Biochemist: The target is UPF0150 protein jhp_0960 from Helicobacter pylori.

Target sequence: MLINAVIEKDENGYFAFVPFLKGCVSQGKSYEEALRNIKEAIELYLGDLEADELAFLSKKNSVIAPIEIAFA

Starting nanobody: QLQLVESGGGLVQPGGSLRLSCEASGFIYSDAIDYWYRQAPGKQRELVAFIYSEEHLDYADSVKGRFTISRDNAKNTVYLQMNSLRPEDTAIYYCAKVLYLDGTRYAYWGKGTPVTVSS

The two are predicted to dock like this:
């Protein structure tokens, strides 16, 4: 199962979150640490779900599409 | 060695307000992620809100617009301001703090503070 996470850098390090899993978040002092930590957070989150909730998530069809905008 | 203590719960009428506090003692880190959860009798525990920073916080849909999470790092305290309370907000409210030390995840939970909303 593939789950998309977003990792954002700020002044204090890296914050990671999963858009479809509210409250599934982590942080790290490097990109690699935040990535490892969000993977663990996802595993814990999914482990608390009931079987029907997990089945629903596994059927989601999503893509990540970079969009270029001419911004004024 | 990190301990969390909730306070501010109680009995309140519908439409009322309460402010929950979660005071941390022991070894405190500013990079933690702070949570409020609640659990009503016979229900699963559910997320109420989380805060990592002023730019990274969110709420459960059922409380959005009525509840506000905040924290005061100088007092090592996380708050949940609950306005326009409804009977369905009746639950035991728990705070939690997650932090990472040397790549290891630590999660700490308070013992809970009961909130009852009834006329």
């Amino acid at each position: 199962m593939l789950i998309n996470a977003v990792i954002e850098k700020d002044e204090n390090g890296y914050f990671a979150f999963v858009p479809f899993l509210k409250g599934c978040v982590s942080q790290g002092k490097s990109y690699e640490e935040a990535l490892r930590n969000i993977k663990e957070a996802i595993e814990l989150y999914l482990g608390d779900l009931e079987a029907d909730e997990l089945a629903f998530l596994s059927k989601k069809n999503s893509v990540i599409a970079p969009i270029e905008i001419a911004f004024a | 060695q990190l301990q969390l203590v909730e306070s501010g719960g109680g009995l309140v009428q519908p439409g009322g307000s309460l402010r929950l506090s979660c005071e941390a003692s022991g070894f405190i880190y500013s990079d933690a992620i702070d949570y409020w959860y609640r659990q009503a009798p016979g229900k699963q525990r559910e997320l109420v809100a989380f805060i990592y920073s002023e730019e990274h916080l969110d709420y459960a849909d059922s409380v959005k617009g009525r509840f506000t999470i905040s924290r005061d790092n100088a007092k090592n305290t996380v708050y949940l301001q609950m306005n326009s309370l409804r009977p369905e907000d009746t639950a035991i409210y728990y705070c939690a703090k997650v932090l990472y030390l040397d790549g290891t995840r630590y999660a700490y939970w308070g013992k809970g503070t009961p909130v009852t909303v009834s006329s």

Structural biologist: All structures and outcomes here are computed predictions, not measurements, and real binding may differ.

Biochemist: What does arginine in place of the binder's His56 do?

Structural biologist: In CDR2, His56 hydrogen-bonds to target Glu8 and rests against Phe15. The mutant scores about level with the parent, so histidine stays. Arginine keeps the ring contact and forms salt bridges with target Glu8 and Asp10, but lost CDR3 packing against target Ser26 and Leu44 may offset that gain.

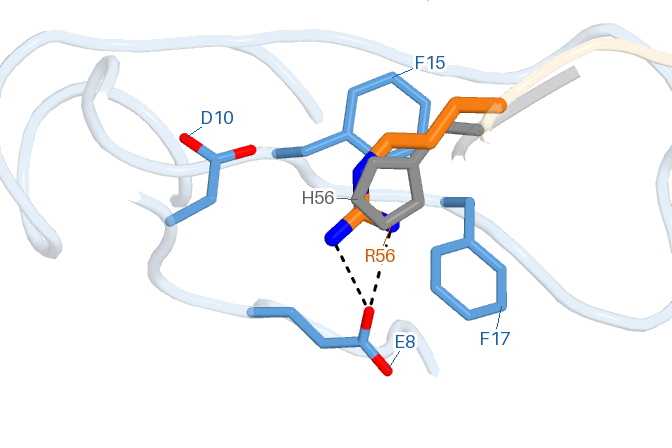
Arginine (orange) in place of His56 (gray), with target Glu8, Asp10, Phe15 and Phe17 (blue). Here and below, any dashes link polar atoms that lie close in one sampled model; the text counts only contacts that most of the models share.

Biochemist: And tyrosine in place of Gly103?

Structural biologist: This CDR3 glycine only grazes target Glu33 and Asn37. Predicted affinity hardly moves, and the edit is dropped. The ring lies against the target's Glu33 and Arg36, flexible charged residues that perhaps offer it little burial.

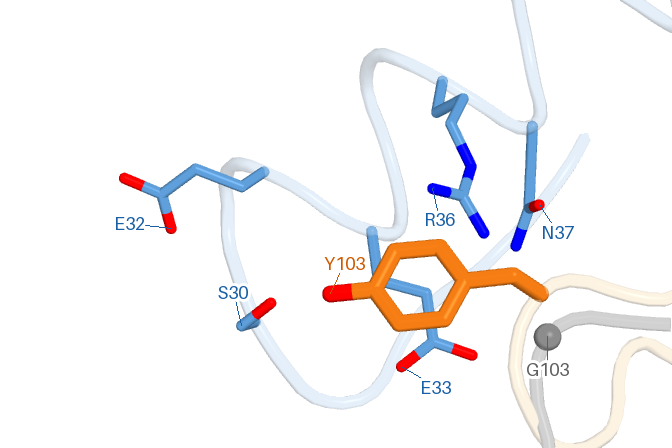
Tyrosine in place of Gly103, with target Glu33, Arg36 and Asn37.

Biochemist: What about threonine in place of Tyr52?

Structural biologist: Tyr52, in CDR2, leans on target Phe15 and Gln27. The mutant is a far poorer predicted binder than the parent and is discarded. No reliable binding arrangement emerges, so I can only infer that threonine is too short to replace the ring's packing.

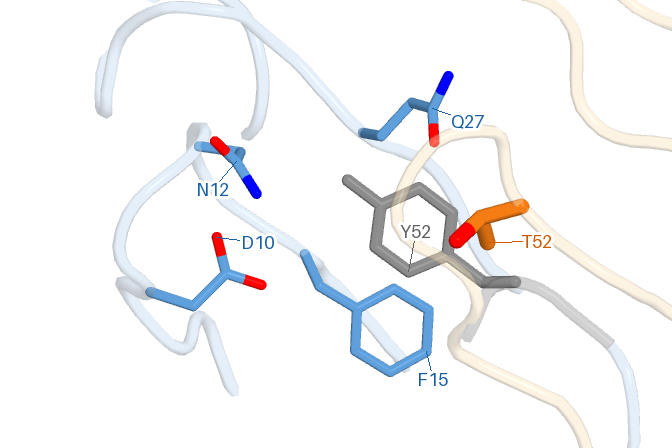
Threonine in place of Tyr52, with target Asp10, Asn12, Phe15 and Gln27.

Biochemist: How does tyrosine in place of Ile33 fare?

Structural biologist: This CDR1 isoleucine sits against Val25 and Ser26 on a target strand. The edit is expected to reduce affinity sharply, so the parent stands. The complex cannot be modelled with confidence; a long, polar-tipped ring may not fit where the compact hydrophobic side chain does.

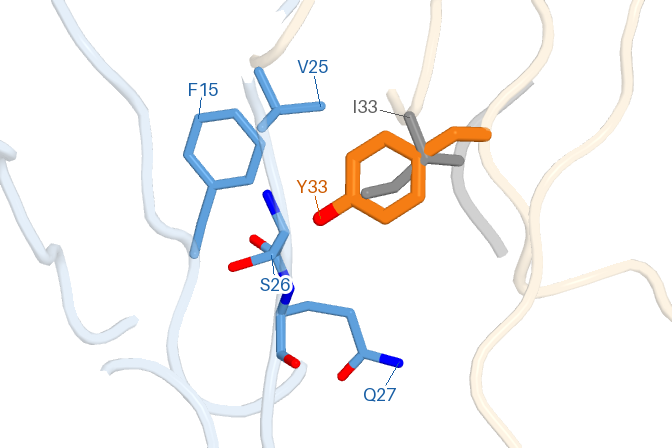
Tyrosine in place of Ile33, with target Phe15, Val25, Ser26 and Gln27.

Biochemist: And lysine in place of Tyr35?

Structural biologist: Tyr35, also in CDR1, hydrogen-bonds to the backbone of target Gly23. The mutant scores below the parent and is set aside. Lysine preserves that bond, but binder Tyr59 loses its backbone bond to target Lys22, and binder Glu55 approaches the similarly charged target Glu11. The tyrosine ring may help position the surrounding interface.

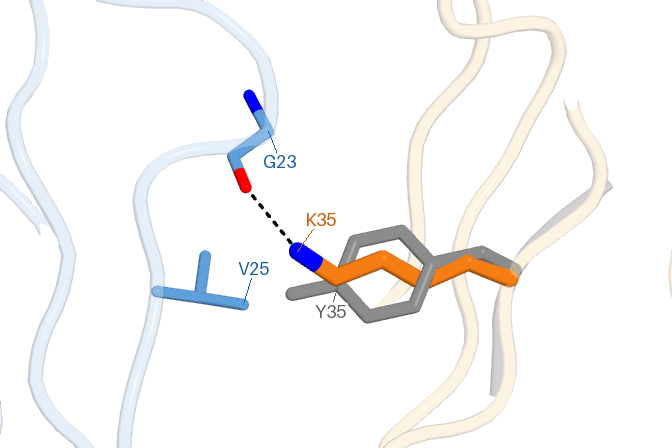
Lysine in place of Tyr35, with target Gly23 and Val25.

Biochemist: What happens with alanine in place of Asp58?

Structural biologist: This CDR2 aspartate makes only glancing contact with target Lys22. Alanine gives a poorer predicted binder and is not kept. Its placement on the target is uncertain, though losing a negative charge near that lysine could explain the cost.

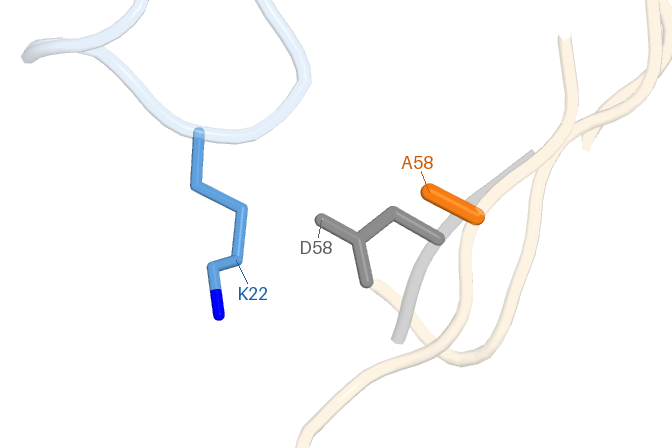
Alanine in place of Asp58, with target Lys22.

Biochemist: What about aspartate in place of Ala107?

Structural biologist: Ala107, in CDR3, has no consistent contact with the target. The edit is expected to enhance affinity, and this mutant becomes the parent. Aspartate finds no regular partner either, so the contacts don't explain the gain.

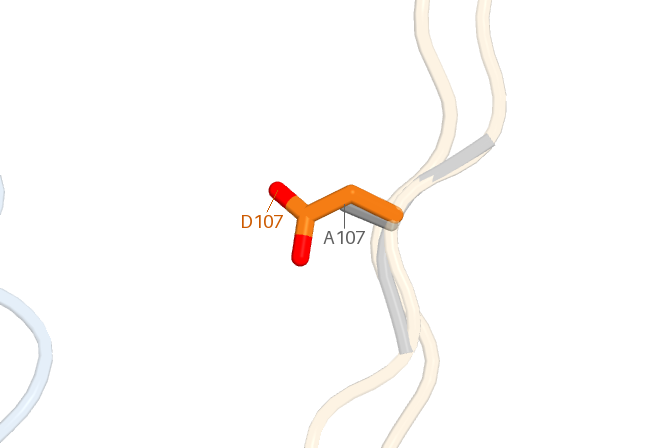
Aspartate in place of Ala107, with no target residue close enough to show.

Biochemist: And aspartate in place of Ser30?

Structural biologist: This CDR1 serine has no stable hold on the target. The mutant scores much like the parent, so serine remains. Aspartate also stays unengaged. Elsewhere, binder Asp31 gains a backbone hydrogen bond to target Gln27 while binder Tyr35 lets go of target Gly23, among other shifts that may cancel out.

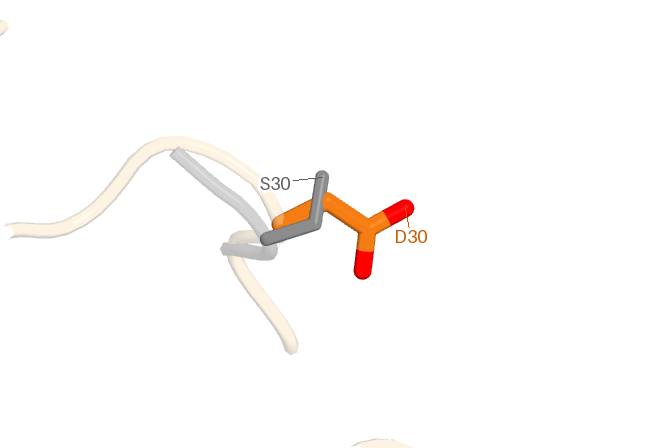
Aspartate in place of Ser30, with no target residue in range.

Biochemist: What does tyrosine in place of Asp31 do?

Structural biologist: Asp31, in CDR1, just brushes target Asn12 and Gln27. The mutant is a better predicted binder and takes over as parent. Tyrosine settles against both residues, while binder Tyr52 gains a hydrogen bond to target Asp10 and binder His56 meets target Phe17. Closer packing probably helps, as may removing a negative charge near an acidic target loop.

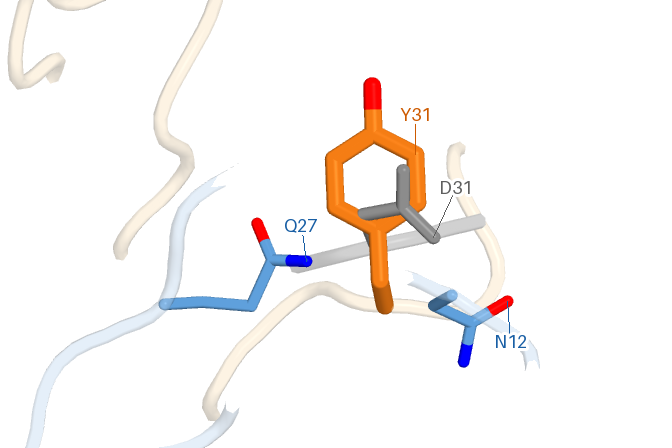
Tyrosine in place of Asp31, with target Asn12 and Gln27.

Biochemist: And asparagine in place of that Tyr31?

Structural biologist: The tyrosine lies against target Asn12 and Gln27. Expected affinity is essentially unchanged, and Tyr31 is retained. Asparagine covers the same pair and adds a hydrogen bond to Gln27, suggesting that a neutral amide can stand in for the ring.

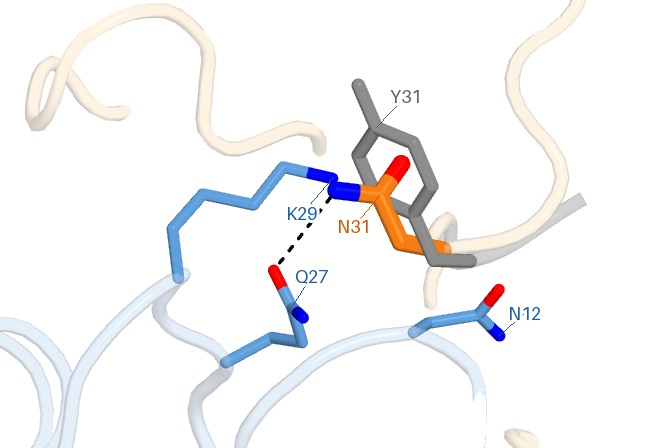
Asparagine in place of Tyr31, with target Asn12, Gln27 and Lys29.

Biochemist: How about threonine in place of Ile28?

Structural biologist: Ile28, in CDR1, makes no lasting target contact. This mutant scores above the parent and replaces it. Threonine makes none either, which leaves the improvement unexplained by the interface.

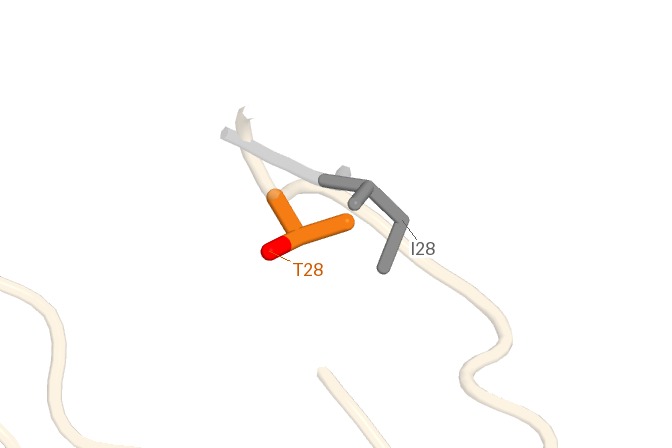
Threonine in place of Ile28, with no target residue near enough to draw.

Biochemist: What happens with glutamate in place of Tyr31?

Structural biologist: The parent's ring still rests on target Asn12 and Gln27. The edit is expected to reduce affinity greatly and is rejected. Glutamate scarcely reaches Asn12, and the contacts from binder Tyr52 to target Asp10 and binder His56 to target Phe17 disappear. Since both acids trail tyrosine here while asparagine matches it, negative charge is the likely problem.

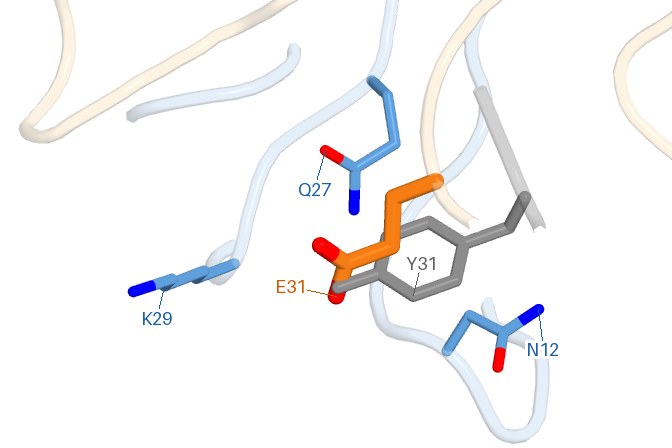
Glutamate in place of Tyr31, with target Asn12, Gln27 and Lys29.

Biochemist: And tryptophan in place of Tyr59?

Structural biologist: Tyr59, in CDR2, hydrogen-bonds through its backbone to target Lys22. Mutant and parent are comparable predicted binders, so tyrosine stays. Tryptophan keeps the bond, presumably because a main-chain interaction depends little on which ring is attached.

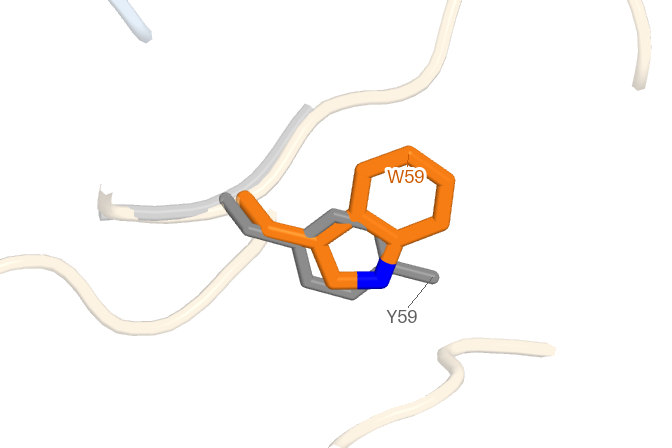
Tryptophan in place of Tyr59, with no target residue drawn.

Biochemist: What about leucine in place of Tyr52?

Structural biologist: In this parent, Tyr52 hydrogen-bonds to target Asp10 besides contacting Phe15 and Gln27. The mutant scores far below the parent and is dropped. Leucine keeps only the Phe15 contact, and binder Tyr35 loses its hold on target Gly23. Taken with the threonine result, this suggests the site needs the reach of an aromatic ring, and possibly its hydroxyl.

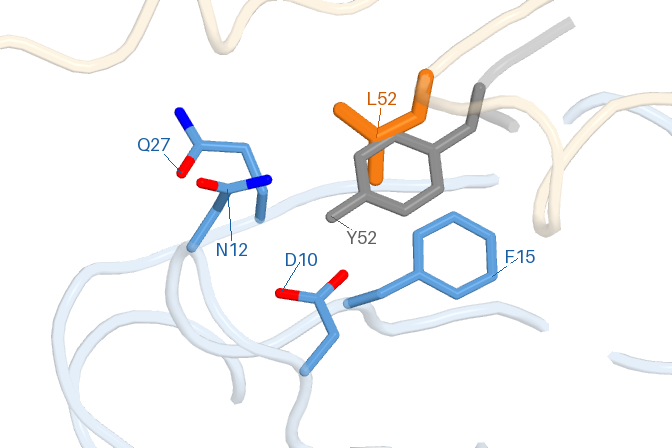
Leucine in place of Tyr52, with target Asp10, Asn12, Phe15 and Gln27.

Biochemist: Which design is best overall?

Structural biologist: The one with threonine in place of Ile28, tyrosine in place of Asp31 and aspartate in place of Ala107. It is a far better predicted binder than the starting nanobody, with a confidently modelled interface.

Final sequence: QLQLVESGGGLVQPGGSLRLSCEASGFTYSYAIDYWYRQAPGKQRELVAFIYSEEHLDYADSVKGRFTISRDNAKNTVYLQMNSLRPEDTAIYYCAKVLYLDGTRYDYWGKGTPVTVSS

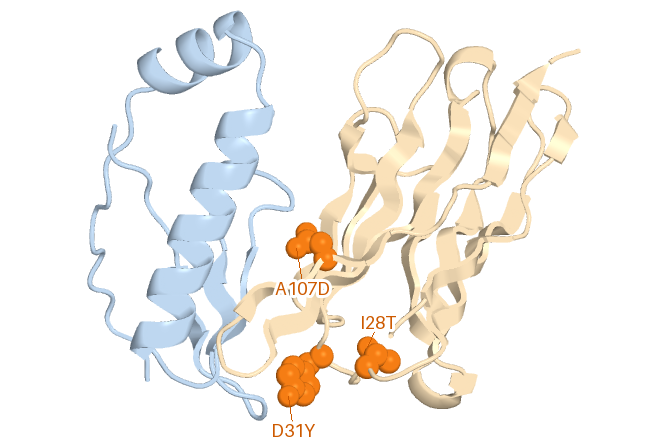
The final complex, with the target pale blue, the binder pale orange and the edited side chains as orange spheres.

Biochemist: So what does this target want from a binder?

Structural biologist: The predictions favor compact, hydrophobic Ile33 against target Val25 and Ser26, Tyr52 spanning target Asp10, Phe15 and Gln27, and Tyr35 at the backbone of target Gly23. Binder position 31 does best with neutral tyrosine or asparagine. Around target Lys22, they favor keeping binder Asp58; binder Asp61 forms a salt bridge there, but its importance is untested, as is the packing of binder Leu47, Phe50, Tyr100 and Arg105. The binder's Thr28 and Asp107 are preferred without any persistent target contact.

In the binder, the predictions argue against acids at 31, tyrosine's bulk at 33, lysine at 35 and smaller, nonaromatic side chains at 52. Extra contacts alone, as with Arg56 or Tyr103, need not raise predicted affinity.